# Reading the interface between a nanobody and an archaeal FeoA-like protein

The target, an archaeal ferrous iron transporter FeoA-like domain-containing protein: MLMPLAMLPPCRRAFVKNILGGRGLIRRLTELGFTPDAEVHVFKSSPGPILVSVRGSRVAIGWGVAMKILVEVVE

The starting binder, a nanobody: QWQLVESGGGLVQAGGSLRLSCTASGFLSLIPLIGWYRQTAGNEREWVAFIDSDGGAIYADSVKGRFTISRDNAKNTVYLQMNSLKPEDTAVYYCAAKSFYDRYPSWGQGTPVTVSS

A model of the two together, with the target as the first chain:
Amino acid sequence: MLMPLAMLPPCRRAFVKNILGGRGLIRRLTELGFTPDAEVHVFKSSPGPILVSVRGSRVAIGWGVAMKILVEVVE
Amino acid sequence: QWQLVESGGGLVQAGGSLRLSCTASGFLSLIPLIGWYRQTAGNEREWVAFIDSDGGAIYADSVKGRFTISRDNAKNTVYLQMNSLKPEDTAVYYCAAKSFYDRYPSWGQGTPVTVSS
């Protein structure tokens, strides 16, 4: 099931499929590890940034940015 | 826990338009992400469009240029304007939202849309 990363429940395995945005956003997110088929997890969601793990590194991203990262959920 | 109520579904001929509404039981300004999925029988739910609290929107490739999502915080309502409808758009459309504090998204009960040729 394909969804925005912002919709991903905690502790679900998901893989990056696309980044919706301009070249600058794509470049920045790619540099943070959001590359095709990179594994991601959401640790916390709260007012303010969403804390995620991508390729084993922790990254804090805003809700609007997390909406633009499309992930495929497995199991 | 947020409640979401969809409306505006129905039967329309191909090429026609429909406007779906999703009304939230709480303040929409407290929902950072809200949007629409659709589902045909025997298939997984497919994302359609989402809008954030700042009005930024994303669309699935299959609906870009035909569908527009918008929000009206004063009415606690999100709209999906569906233009140039095709038979392939036939589905049950679900409103979905992720609040700041809920671990899981909230879903509406769905509104059926049928596009006949």
């Amino acid at each position: 099931m394909l969804m925005p990363l912002a919709m991903l429940p905690p502790c679900r395995r998901a893989f990056v499929k696309n980044i919706l945005g301009g070249r600058g956003l794509i470049r920045r997110l790619t540099e943070l590890g959001f590359t095709p088929d990179a594994e991601v997890h959401v640790f916390k969601s709260s007012p303010g940034p969403i804390l995620v793990s991508v390729r084993g590194s922790r990254v804090a991203i805003g809700w609007g940015v997390a909406m633009k990262i499309l992930v495929e959920v497995v199991e | 826990q947020w409640q979401l109520v969809e409306s505006g579904g129905g039967l329309v001929q191909a090429g026609g338009s429909l406007r779906l509404s999703c009304t939230a039981s709480g303040f929409l300004s407290l929902i950072p992400l809200i949007g629409w999925y659709r589902q045909t029988a025997g298939n997984e739910r497919e994302w359609v469009a989402f809008i954030d609290s700042d009005g930024g929107a994303i669309y699935a490739d299959s609906v870009k240029g035909r569908f527009t999502i918008s929000r009206d915080n004063a009415k606690n309502t999100v709209y999906l304007q569906m233009n140039s409808l095709k038979p392939e758009d036939t589905a049950v459309y679900y409103c979905a939202a992720k609040s700041f504090y809920d671990r899981y998204p909230s879903w509406g009960q769905g509104t059926p849309v049928t596009v006949s040729s």

With each chain numbered sequentially, the site centred on the target's helical residues M7, W63 and M67, which met side chains from the nanobody's three CDR loops. CDR3 also reached the target's loops at P9 and P10 and from S45 to P47, while the nanobody's framework covered strand residues including M1, L20 and L70.

All structures and changes in binding here were computed, not measured. Each round compared a variant with the incumbent, the best design up to that point.

## CDR3 and CDR2 around the target's helices

Round 1 made two CDR3 replacements, A96->L + F100->Y, and predicted affinity increased. The binder's A96 had only grazed the target's M7, whereas the longer leucine rested against it, a natural pairing of hydrophobic side chains. Y100 kept the phenylalanine's contacts with the target's S46, P47 and W63. Fuller packing around M7 may have helped, but neither replacement was tested alone. Both were carried forward.

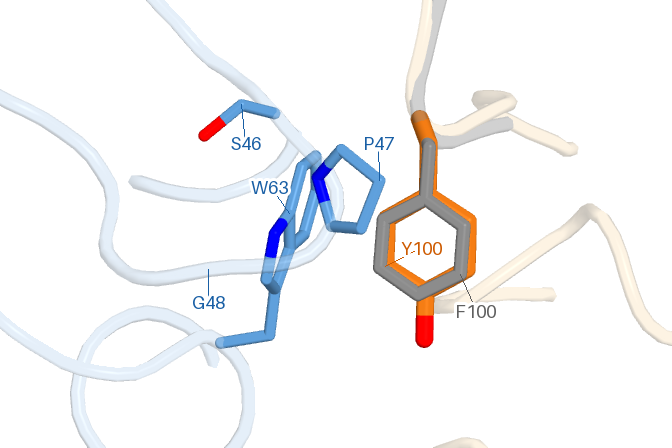
F100->Y beside the target's S46, P47, G48 and W63, with the old side chain in gray, the new one in orange and target residues in blue. Here and below, any dashes link polar atoms that lie close in one sampled model; the text goes by what most predictions agree on, which may be fewer bonds.

In round 2, F50->V in CDR2 was predicted to impair binding. The phenylalanine had lain across the target's P4, M7 and M67, and with valine the binding arrangement became uncertain. A much smaller side chain probably could not cover this nonpolar patch as the ring did, and F50 stayed.

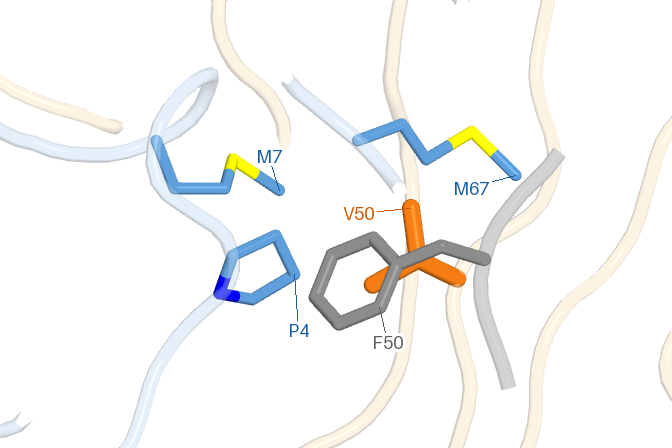
F50->V with the target's P4, M7 and M67.

Round 3 tried Y100->W in CDR3, and computed binding went down. Tryptophan touched the same target residues as tyrosine, S46, P47 and W63, so the contacts did not explain the loss. Its larger double ring may have fitted less comfortably there. The incumbent kept Y100.

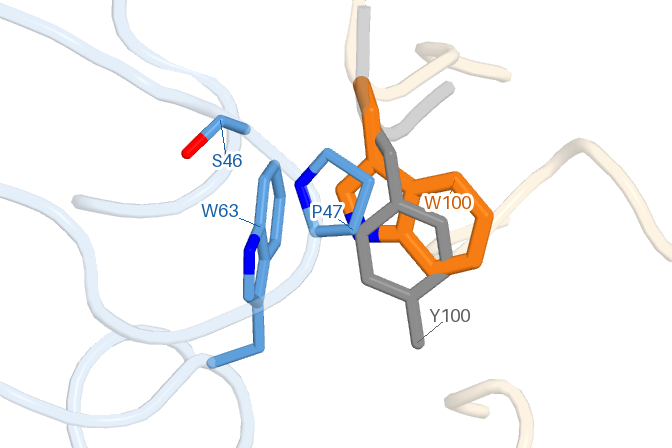
Y100->W next to the target's S46, P47 and W63.

The CDR2 replacement G56->D, in round 4, was predicted to boost binding. Glycine, which has no side chain, had merely brushed the target's M67. Aspartate formed a salt bridge with the neighbouring K68 on the target, and this pairing of opposite charges beside the hydrophobic patch was the likely source of the gain. D56 joined the incumbent.

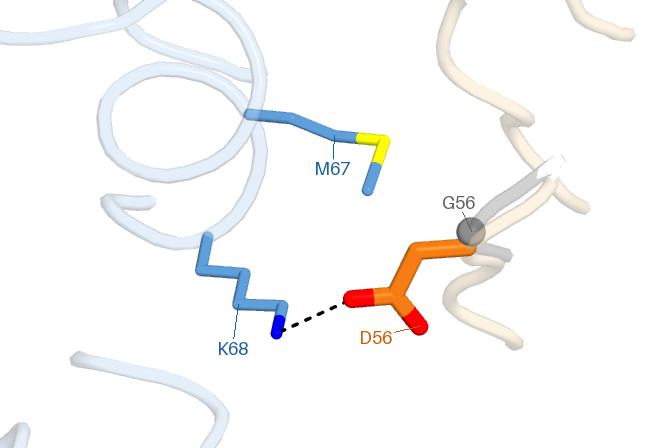
G56->D with the target's M67 and K68.

## Polar side chains in CDR3 and CDR2

With K98->I in CDR3, round 5 saw predicted affinity decrease sharply. The binder's lysine had made hydrogen bonds to the target's backbone at A6 and L8 while leaning on M7 and W63. The variant could not be placed reliably. Isoleucine is shorter, branched and unable to donate a side-chain hydrogen bond, any of which might have mattered. K98 was retained.

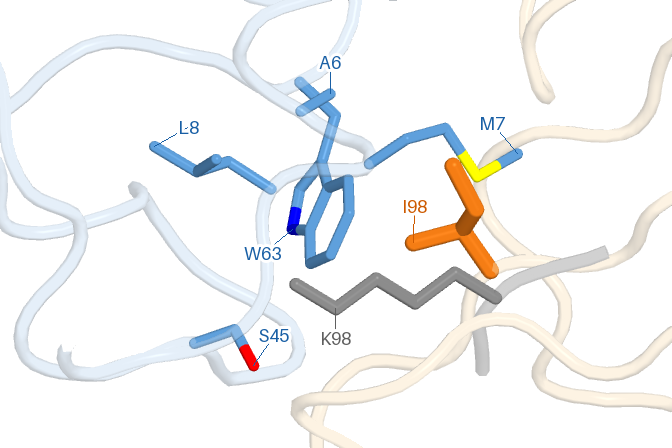
K98->I, laid onto the earlier design's pose, among the target's A6, M7, L8, S45 and W63.

Round 6 returned to CDR2 with D56->Y, which was predicted to diminish binding greatly. Tyrosine lay against the target's M67 and K68, but the salt bridge was gone, and the binder's F50 lost touch with M67. Together with the glycine result, this suggested that position 56 benefited from negative charge more than from bulk. The aspartate stayed.

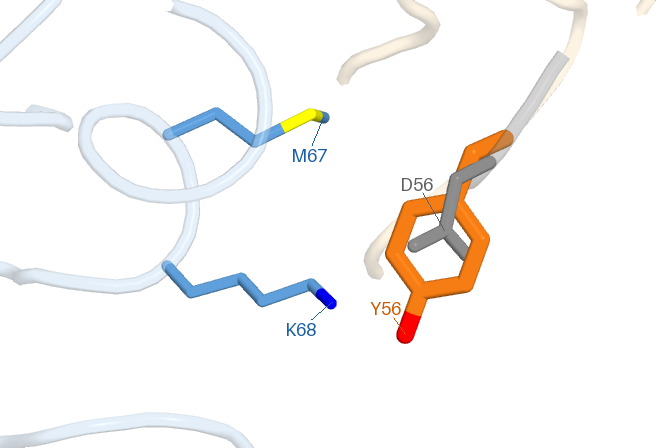
D56->Y beside the target's M67 and K68.

In round 7, K98->H sent computed binding far down. The lysine's backbone hydrogen bonds and nonpolar contacts gave way to a model too uncertain to interpret. Histidine can form hydrogen bonds, but it has less reach and is mostly uncharged at neutral pH, so polarity alone seemed insufficient. The incumbent stood.

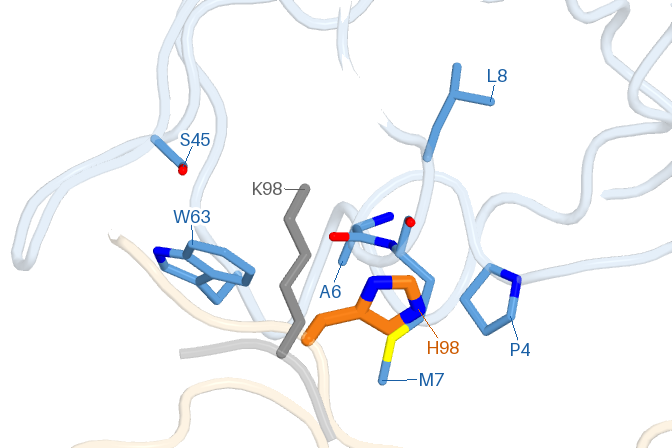
K98->H, superimposed on the earlier design's pose, with the target's P4, A6, M7, L8, S45 and W63.

Round 8 introduced D52->Y in CDR2, and predicted affinity fell steeply. The compact aspartate had sat against the target's M67, while the variant yielded no dependable arrangement. One possibility is that a large ring had too little room so near the helix. D52 was kept.

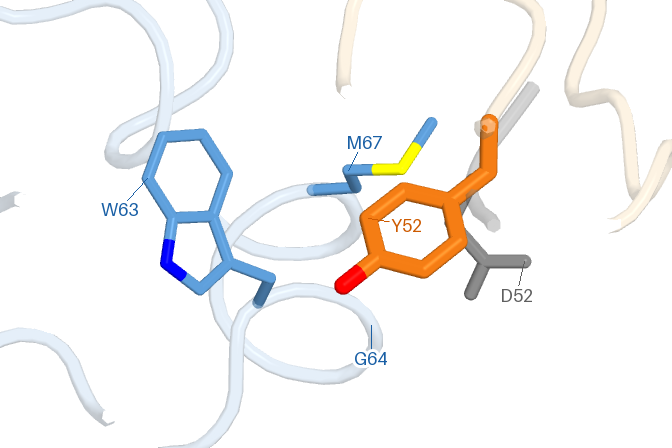
D52->Y near the target's W63, G64 and M67.

## The methionine patch and its surroundings

P105->L in CDR3, the replacement in round 9, was predicted to impair binding. Proline had only skimmed the target's M7 and P9, and leucine made fuller contact with both. Elsewhere, however, the binder's Y104 came away from P9 and its F50 from M67. Proline restricts the backbone and may have held the loop in a useful shape, and it remained in the incumbent.

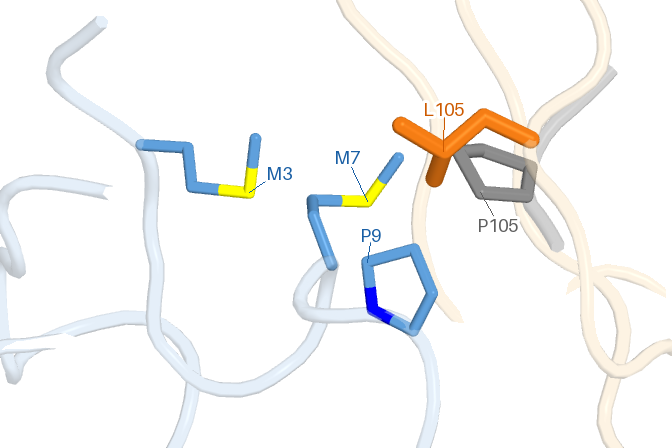
P105->L with the target's M3, M7 and P9.

Round 10 tested F50->I, and computed binding dropped a long way. Isoleucine still reached the target's P4, M7 and M67, but the binder's Y37 and K98 lost their hydrogen bonds to the target's backbone at L2 and L8, respectively. Since valine had also fared worse, this surface appeared to prefer a broad, flat ring to a branched aliphatic side chain. F50 again stayed.

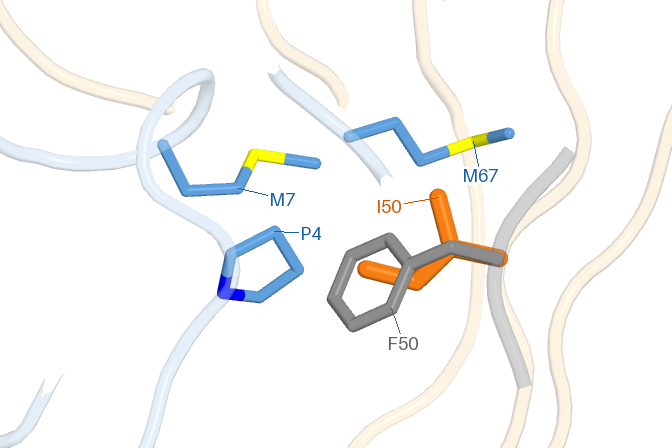
F50->I beside the target's P4, M7 and M67.

In round 11, L33->F in CDR1 brought a large decrease in predicted affinity. Both side chains contacted the target's A6, M7 and M67. The binder's K98 lost its bond to the target's L8 backbone, but the contacts otherwise offered little explanation. The ring may have crowded the centre of the interface, and it was not adopted.

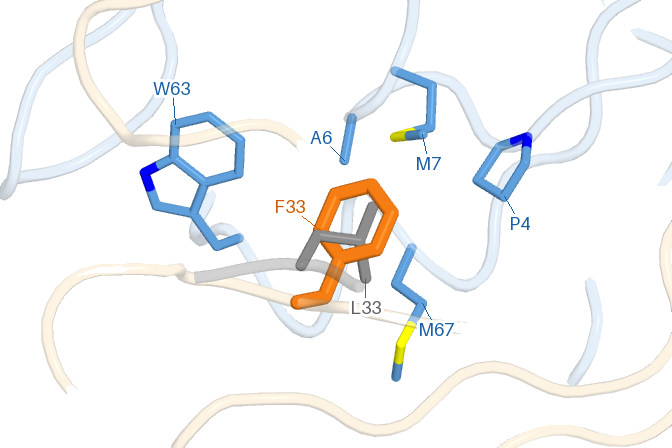
L33->F among the target's P4, A6, M7, W63 and M67.

Round 12, D102->T in CDR3, left computed binding about the same. Aspartate and threonine each made only glancing contact with the target's S45, consistent with a peripheral position. The binder's K98 exchanged its bond to the target's L8 for one to S45 at no evident cost. The incumbent kept D102.

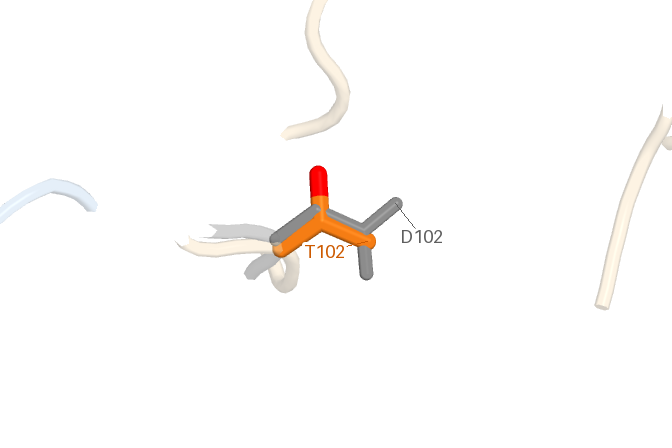
D102->T, with no target residue close enough to be drawn.

In round 13, L33->V was predicted to improve binding. Valine preserved the leucine's contacts with the target's A6, M7 and M67 and added W63, while the binder's K98 again switched from L8 to S45. Set beside the phenylalanine result, this suggested that a compact hydrophobic residue let CDR1 settle more snugly against the helices. V33 was carried forward.

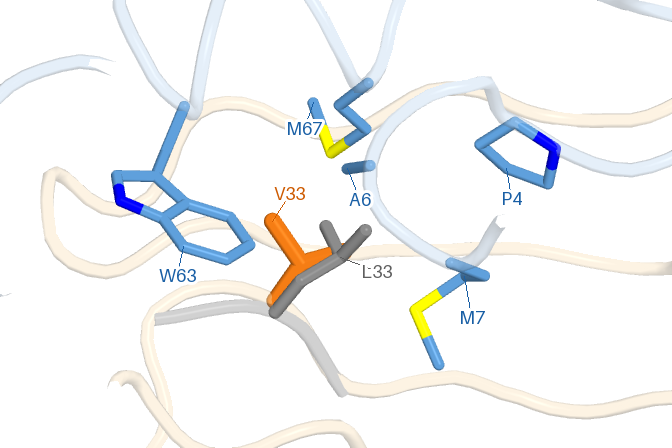
L33->V with the target's P4, A6, M7, W63 and M67.

## CDR3 along the target's S45 to P47 loop

Round 14 combined Y100->K + Y101->F, and predicted affinity decreased markedly. Lysine kept the contact with the target's W63 but gave up S46 and P47. F101 still met the target's P47 and gained a backbone hydrogen bond to S46. Farther away, the binder's P32, V33 and W47 lost contact with the target's W63, A6 and L20, respectively. Losing the ring at position 100 was a plausible cause, though the two effects could not be separated. Neither replacement was kept.

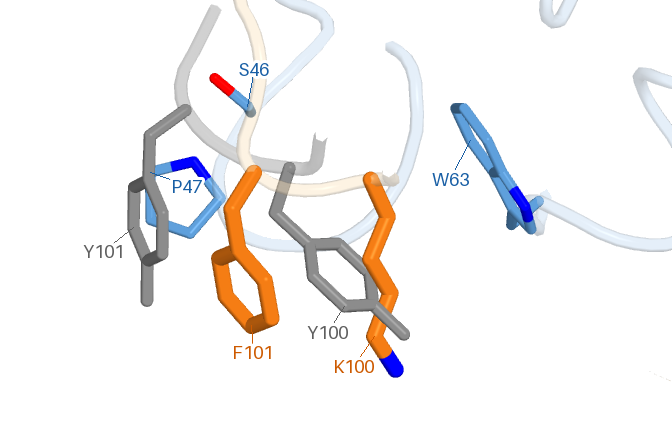
Y100->K + Y101->F beside the target's S46, P47 and W63.

K98->Q, in round 15, was predicted to diminish binding severely. In this incumbent, lysine touched the target's M7 and formed a hydrogen bond with S45. Glutamine lay against M7 and W63 without that bond. Like isoleucine and histidine, it lacked lysine's long, positively charged reach, which may explain why all three fared badly. K98 remained.

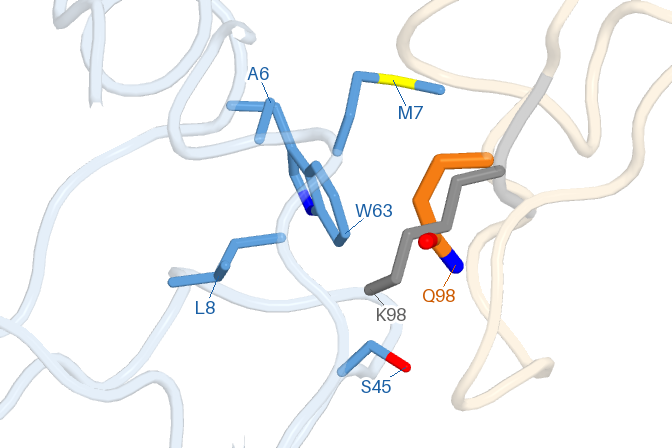
K98->Q among the target's A6, M7, L8, S45 and W63.

Round 16 made the replacement Y101->R, and predicted affinity was essentially unchanged. Tyrosine had rested on the target's P47, whereas arginine found no stable partner, which implied that this contact contributed little. The incumbent kept Y101.

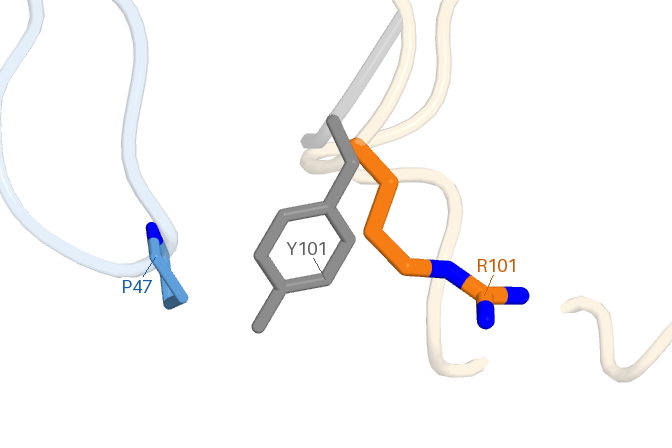
Y101->R near the target's P47.

## What this target wants from a binder

The best design overall emerged from round 13 and carried L33->V + G56->D + A96->L + F100->Y. Its interface was modelled with confidence, and its predicted binding was far better than that of the start.

Its sequence: QWQLVESGGGLVQAGGSLRLSCTASGFLSLIPVIGWYRQTAGNEREWVAFIDSDGDAIYADSVKGRFTISRDNAKNTVYLQMNSLKPEDTAVYYCLAKSYYDRYPSWGQGTPVTVSS

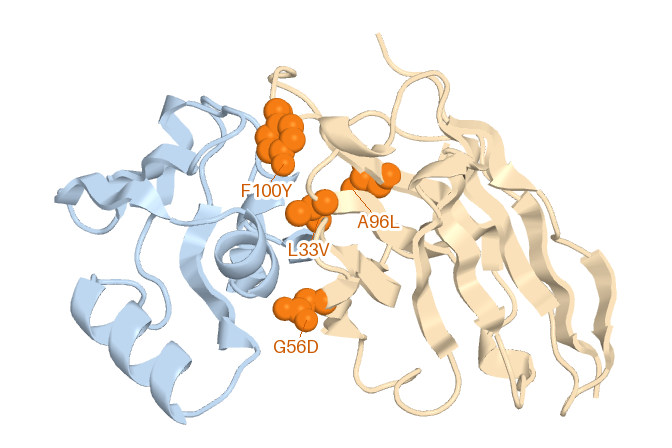
The whole final complex, with the target in pale blue, the binder in pale orange and the side chains that differ from the start as orange spheres.

The predictions favoured hydrophobic side chains of well-matched size over the target's M7 and M67: a compact valine at binder position 33 and a flat phenylalanine at 50. Leucine at 96, against M7, and tyrosine at 100, against S46, P47 and W63, were favoured as a pair. The binder's framework residues Y37, W47 and W107 covered the target's strands but were never varied.

Among polar positions, the predictions favoured lysine at 98, whose hydrogen-bond partners shifted between models, and aspartate at 56, within reach of the target's K68. Positions 101 and 102 looked more tolerant, accepting arginine and threonine, respectively, with little computed change.

The predictions argued against aromatic rings at 33, 52 and 56, branched aliphatic residues at 50, tryptophan at 100, leucine in place of P105, and every replacement tried for K98. Touching more of the target was not enough to raise predicted affinity: the size, shape and charge of each side chain also had to suit its position.